# Fitting a minibinder to a DUF1579 domain-containing protein

This site on a bacterial DUF1579 domain-containing protein poses a problem of mixed chemistry. Its strands and loops present flexible methionines and aromatic rings among charged groups and exposed backbone, so a partner must cover nonpolar surface while satisfying the polar atoms it buries. All structures and binding outcomes here come from computation, with nothing measured at the bench.

Target: MKNMLRLTGAVLALSSGIALAQAPAGPPKPGPEHKRLGYFVGTWHTDAEVKPNPFMPAGKMMSDDTCAWFEGGFAVVCDSLGTSPMGPTKSIGIMGYSTEEKVYTYAGVDNGPMTMTSVPRGTVNGASWVYEDESKMGGKVVKSRYLVNETSPSAYTFKWEMLGEDGAWQTIVEGTSTKK

Starting 67-residue binder: MPFRPVKSRFLFDVEMANVAEGLNDEEFDRFEREYARPIDGPARPEFAAVARKALAKLRREHEEAKQ

Computed backbone of the complex, before any changes:
């Protein structure tokens, strides 16, 4: 259903808590789940560490992250510039929400050789976010997850983990982001 | 926004390790030559060093698997 006549759906701005059976209102607008992404809007400094792991060098990472609403208020777009044991880092992330599937999404790219191979799917419960990702790498299923814990309106902790062949989650990166 | 700036490189290394696991000697030699080829210019010397270490590790594992 698209927009109706401007007067039919919004007669004198009386639309409070309207049930779907009422005449269509004006343009669609962000819901509570979209607005929940607003926590991440702003500029953040991130300090993190790559833990010992079989695939890449361990060591310190840091970044400055800038997240803003994309036009329309349905998605938050972030960019990140920083350093890592593998050199300078750059990434773009797009945080969204699928109303049909009722899951958060987090698409992104970074300055490494793999682009947008899969879209992590996430949930939030209270202050805790979990994004899960699955992809096939060299013929094997690789599962990863990203855990976020909001510790205040201006700080969160996070972990990025990979499921090992032994069935245990291994932390690859962990850190803290603080709002500037 | 959770920070994930190394994901692409990490997954690339995982993919290459998985691809290399089942190769015979001829296939591994071809894989090794292709993987050692510079992907980019001098802007990424740290990347090249890490890639060389990953390749050396895969070669050792390949030789061990033959025993």
């Amino acid at each position: 259903m698209k927009n109706m006549l401007r007067l039919t759906g919004a007669v004198l701005a009386l639309s409070s808590g309207i049930a779907l059976a009422q005449a269509p209102a004006g343009p669609p607008k962000p819901g509570p789940e979209h607005k929940r992404l607003g926590y991440f809007v702003g500029t953040w400094h991130t300090d993190a560490e790559v833990k010992p792991n079989p695939f890449m060098p361990a060591g310190k990472m840091m970044s400055d992250d800038t997240c803003a609403w994309f036009e329309g208020g349905f998605a938050v777009v972030c960019d990140s510039l920083g350093t890592s044991p593998m050199g300078p880092t750059k990434s773009i992330g797009i945080m969204g929400y699928s109303t049909e599937e009722k899951v958060y999404t987090y698409a992104g790219v970074d300055n490494g050789p793999m682009t947008m191979t899969s879209v992590p799917r996430g949930t939030v419960n209270g202050a805790s976010w979990v994004y899960e990702d699955e992809s096939k790498m060299g013929g094997k299923v690789v599962k990863s997850r990203y855990l976020v814990n909001e510790t205040s309106p201006s700080a969160y902790t996070f972990k990025w983990e990979m499921l090992g062949e032994d069935g245990a989650w291994q932390t690859i990166v962990e850190g803290t982001s603080t709002k500037k | 926004m959770p920070f994930r700036p190394v994901k692409s490189r990490f997954l690339f290394d995982v993919e290459m390790a998985n691809v290399a696991e089942g190769l015979n000697d001829e296939e591994f030699d071809r894989f090794e030559r292709e993987y050692a080829r510079p992907i980019d210019g001098p802007a990424r010397p740290e990347f090249a060093a890490v890639a060389r270490k990953a390749l050396a590790k895969l070669r050792r594992e390949h030789e061990e698997a033959k025993q």

The binder meets the site mainly through its N-terminal loop and first helix, assisted by a later loop and the third helix. Each variant is compared with the working design, the best so far, and its mutations are kept only where stated. Mutated residues belong to the binder, and their contact partners to the target.

## 1. R9L

Arg9, in the first helix, lies against target Met86. With leucine, predicted affinity increases, and R9L enters the working design. Leu9 keeps Met86 and adds Pro113, nonpolar partners that probably suit a hydrocarbon better than a charged group.

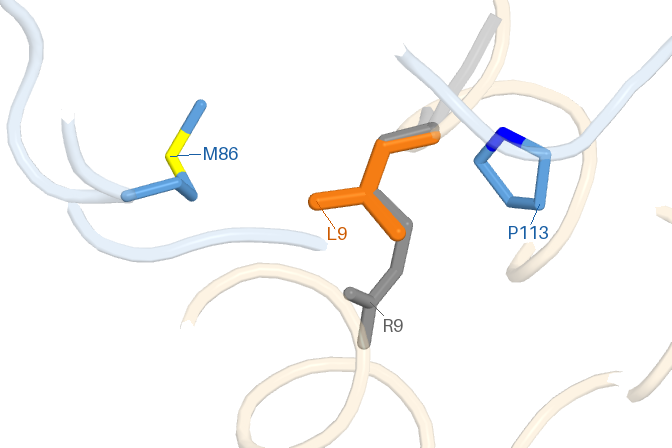
R9L beside target Met86 and Pro113, with the old side chain gray, the new one orange and target residues blue. Throughout, dashed lines are the polar contacts of just the one model drawn; only those that persist from model to model count as bonds in the text.

## 2. F12V and N18L

In the first helix, Phe12 touches target Pro113, while Asn18 hydrogen-bonds to the Met137 backbone and meets Gly138 and Lys140. Computed binding goes down sharply, leaving no reliable pose. Valine offers less surface and leucine's side chain cannot hydrogen-bond; either loss could be responsible.

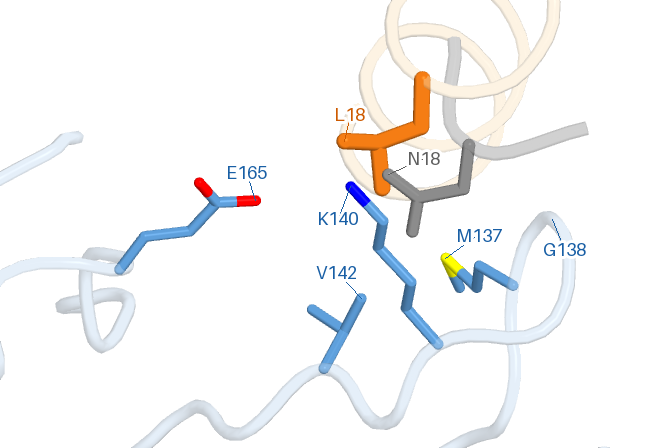
N18L near target Met137, Gly138 and Lys140.

## 3. R44S

Loop residue Arg44 hydrogen-bonds to the backbone of target Pro88 and contacts Asn111. Predicted affinity is essentially unchanged. Serine bonds to the Met86 backbone instead, perhaps an even exchange.

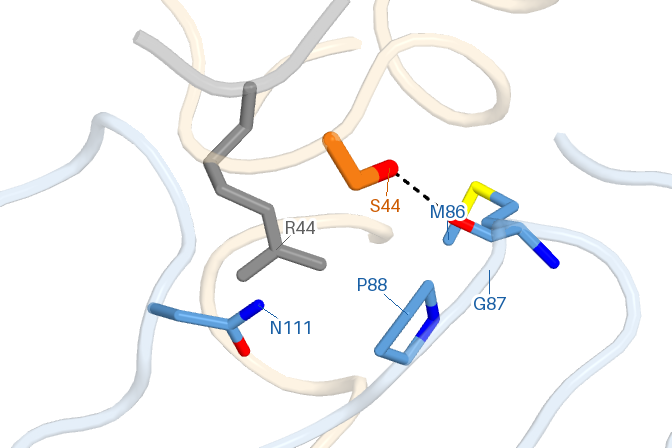
R44S with target Met86, Pro88 and Asn111.

## 4. N18D

This mutation puts a carboxylate in place of the amide that bonds to the backbone of target Met137. Predicted affinity is far lower, and the binder's placement becomes uncertain. Aspartate matches asparagine in size, suggesting that the lost hydrogen-bond donor or the added charge is costly.

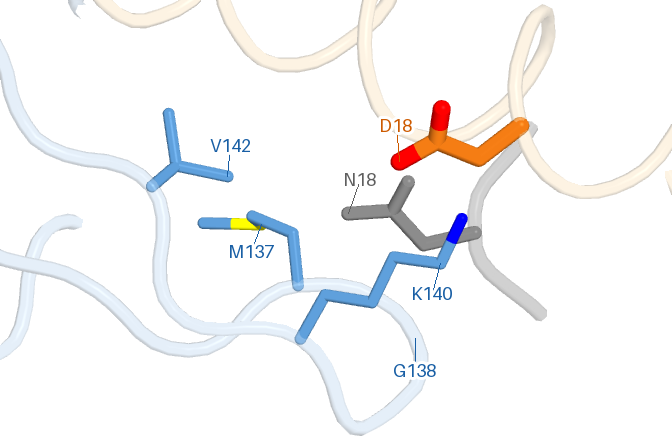
N18D beside target Met137, Gly138 and Lys140.

## 5. M1G

Terminal Met1 nestles among target Phe40, Tyr106, Tyr131, Tyr146 and Val148. Removing its side chain leaves computed binding about level. Glycine only grazes the target, so the methionine's packing apparently brings little net benefit.

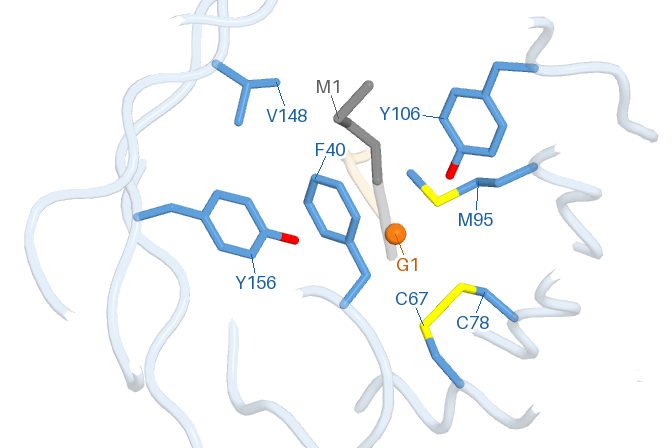
M1G among target Phe40, Tyr106 and Val148.

## 6. L11Q and E15D

Both first-helix residues touch target Met137; Leu11 also meets Met116, and Glu15 meets Met114. Predicted affinity decreases steeply, with no dependable pose. A polar amide and a shorter acid may both fit poorly among methionines, though their effects cannot be separated.

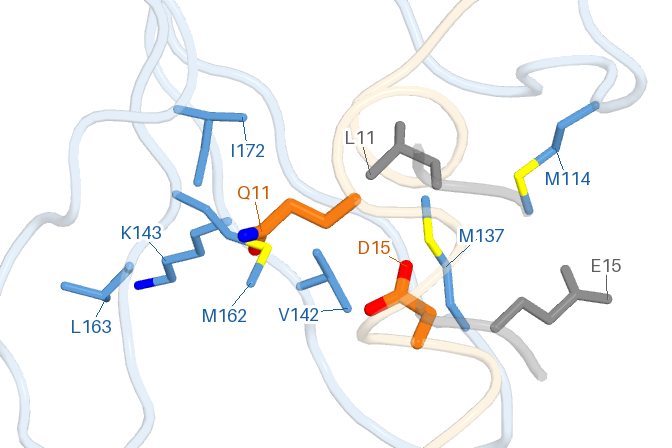
L11Q and E15D laid onto the working design's pose, near target Met114 and Met137.

## 7. F3D and R4E

In the N-terminal loop, Phe3 contacts target Thr46, Met61 and Phe158, and its backbone bonds to Tyr146. Arg4 touches Ser91 and Gly108. Predicted affinity stays about the same. Asp3 merely brushes Tyr146, while Glu4 rests on Tyr106. The contacts do not explain why losing the ring is tolerated.

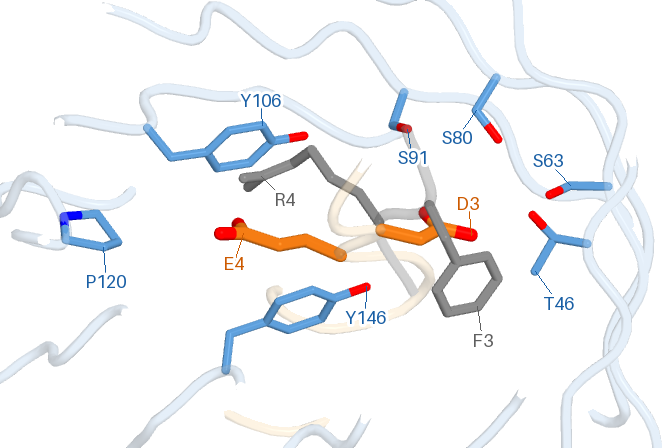
F3D and R4E near target Thr46, Ser91, Tyr106 and Tyr146.

## 8. V14W and F47V

Val14, in the first helix, touches target Phe55 and Val142; Phe47, in the third, covers Met86, Asn111 and Gly112. Computed binding goes down heavily, and no convincing complex emerges. Crowding at one position and lost packing at the other are both plausible.

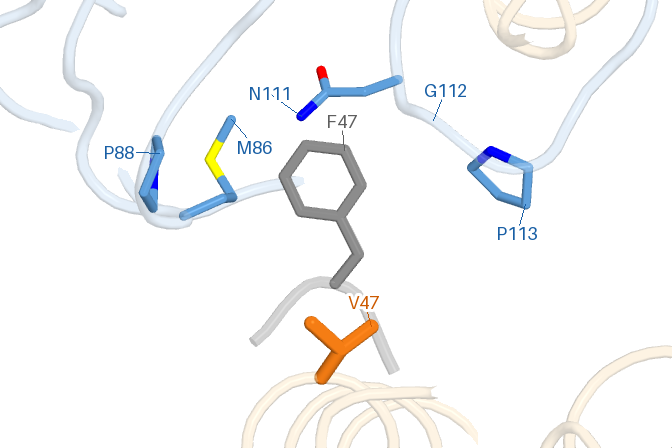
F47V laid onto the working design's pose, beside target Met86, Asn111 and Gly112.

## 9. F47K

Lysine replaces the ring lying against target Met86, Asn111 and Gly112. Predicted affinity is much lower, and new contacts cannot be assigned. The likely penalty is burying a charge where no acidic partner compensates.

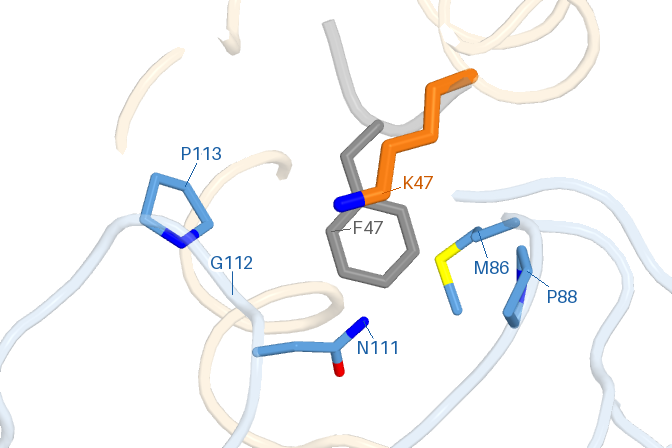
F47K with target Met86, Asn111 and Gly112.

## 10. L11F and N18D

Leu11 sits against target Met116 and Met137, and Asn18 bonds to the latter's backbone. Predicted affinity decreases greatly, without a trustworthy pose. N18D alone does likewise, so little can be concluded about Phe11.

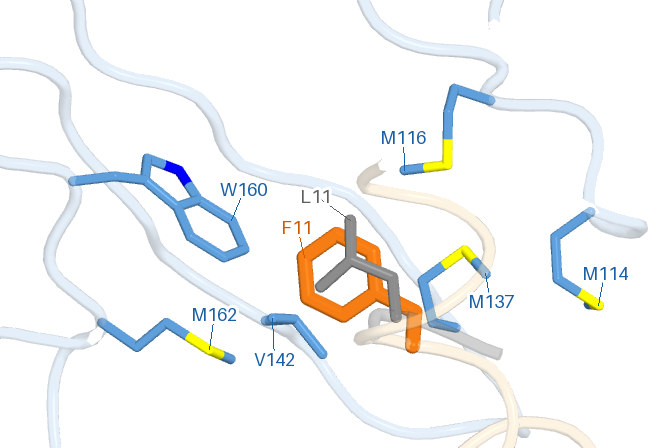
L11F among target Met114, Met116 and Met137.

## 11. V14W

Here tryptophan alone replaces the valine facing target Phe55 and Val142. Computed binding goes down drastically, leaving the pose unresolved. The indole is probably too bulky, which could also account for variant 8 without implicating F47V.

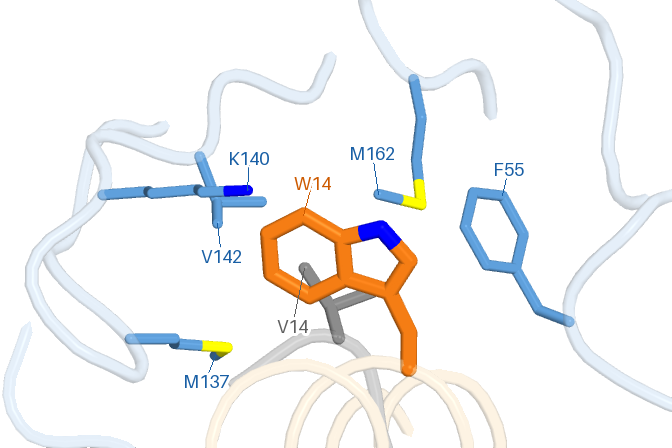
V14W near target Phe55, Val142 and Met162.

## 12. D13L

Asp13, in the first helix, lies against target Phe55. Predicted affinity is higher with leucine, and the working design takes up D13L. Leu13 contacts both Phe55 and Met56, plausibly covering this nonpolar patch without the cost of stripping water from a carboxylate.

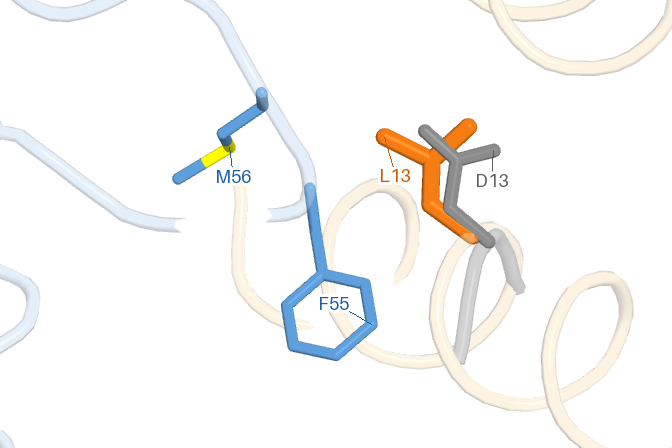
D13L beside target Phe55 and Met56.

## 13. M1G and P38R

Met1 now touches target Phe40, Tyr106, Tyr146 and Tyr156, while Pro38, in the second helix, has no persistent partner. Computed binding goes up, and both mutations are kept. Gly1 retains a backbone hydrogen bond to Tyr156, and Arg38 makes no lasting contact, leaving the gain unexplained. M1G is neutral in variant 5, but on a different background, so neither mutation can take sole credit.

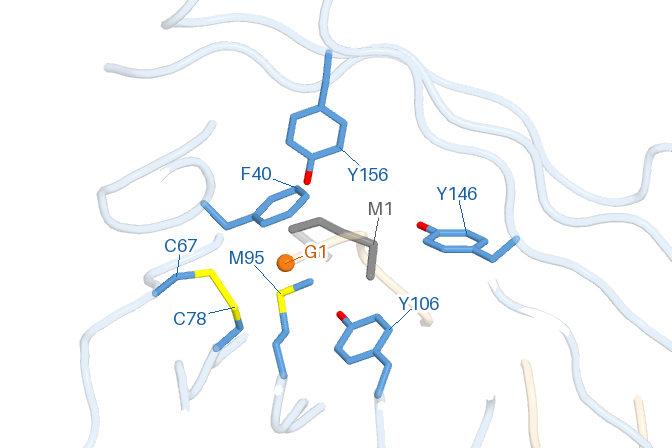
M1G near target Phe40, Tyr106 and Tyr156.

## 14. R44Q

Arg44 now rests on target Asn111 and bonds to its backbone. Predicted affinity holds roughly steady. Glutamine only skims Pro88 and Asn111, suggesting, together with R44S, that arginine contributes little here.

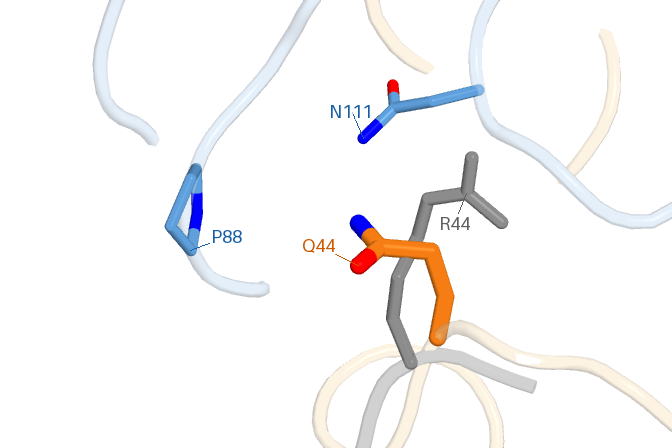
R44Q with target Pro88 and Asn111.

## 15. L11V and F47M

Leu11 contacts target Met116 and Met137; Phe47 contacts Met86, Asn111 and Gly112. Computed binding scarcely moves. Val11 trades Met116 for Met114, and Met47 keeps the ring's partners. Both replacements remain nonpolar, which may explain their tolerance.

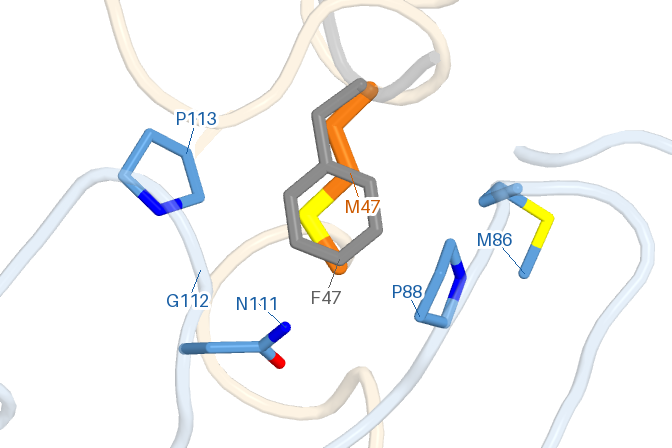
F47M beside target Met86, Asn111 and Gly112.

## 16. V14F

In the current working design, Val14 touches only target Phe55. With phenylalanine, predicted affinity decreases. The ring also reaches Met137, Val142 and Met162, but extra contacts need not mean a better fit. Crowding would explain both this loss and the larger one with tryptophan.

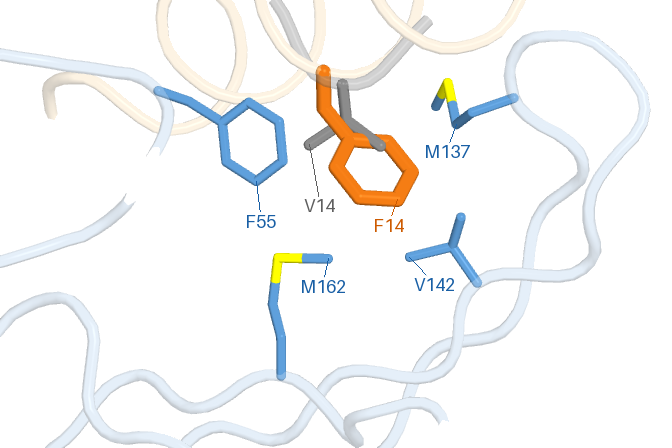
V14F among target Phe55, Met137, Val142 and Met162.

## 17. P42F and F47M

Loop residue Pro42 has no consistent partner, while Phe47 lies on target Met86, Asn111 and Gly112. Predicted affinity increases, and both mutations are retained. Phe42 reaches Pro113, and Met47 keeps Asn111 and Gly112. Aromatic packing on proline is a plausible reason, although no variant isolates P42F.

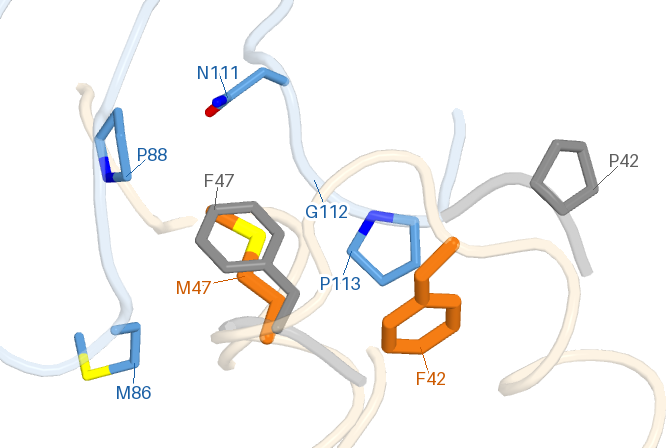
P42F and F47M near target Asn111, Gly112 and Pro113.

## What the target asks of a binder

The best design combines M1G, R9L, D13L, P38R, P42F and F47M. Its predicted affinity is far higher than the starting binder's, and its interface is modelled with confidence.

Final binder: GPFRPVKSLFLFLVEMANVAEGLNDEEFDRFEREYARRIDGFARPEMAAVARKALAKLRREHEEAKQ

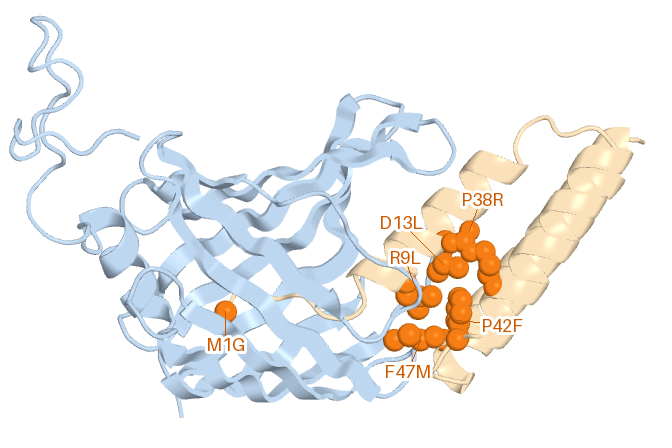
The final complex, with the target pale blue, the binder pale orange and side chains that differ from the start as orange spheres.

The predictions favor a first helix with a nonpolar face of measured bulk: Leu9 against target Met86 and Pro113, Leu13 against Phe55 and Met56, an aliphatic residue at 11 and a compact valine at 14. They also favor the amide of binder Asn18 at the backbone of target Met137 and, beyond this helix, binder Phe42 paired with Met47.

Other modelled anchors remain untested: binder Lys7 pairs with target Asp133, Ser8 hydrogen-bonds to target Asp110, and Phe10 sits in a hydrophobic cluster that includes target Phe55 and Trp160. Binder positions 1, 3, 4 and 44 appear permissive. The predictions argue against aromatic bulk at 14, aspartate at 18 and lysine at 47, and prefer leucine to the original charged residues at 9 and 13.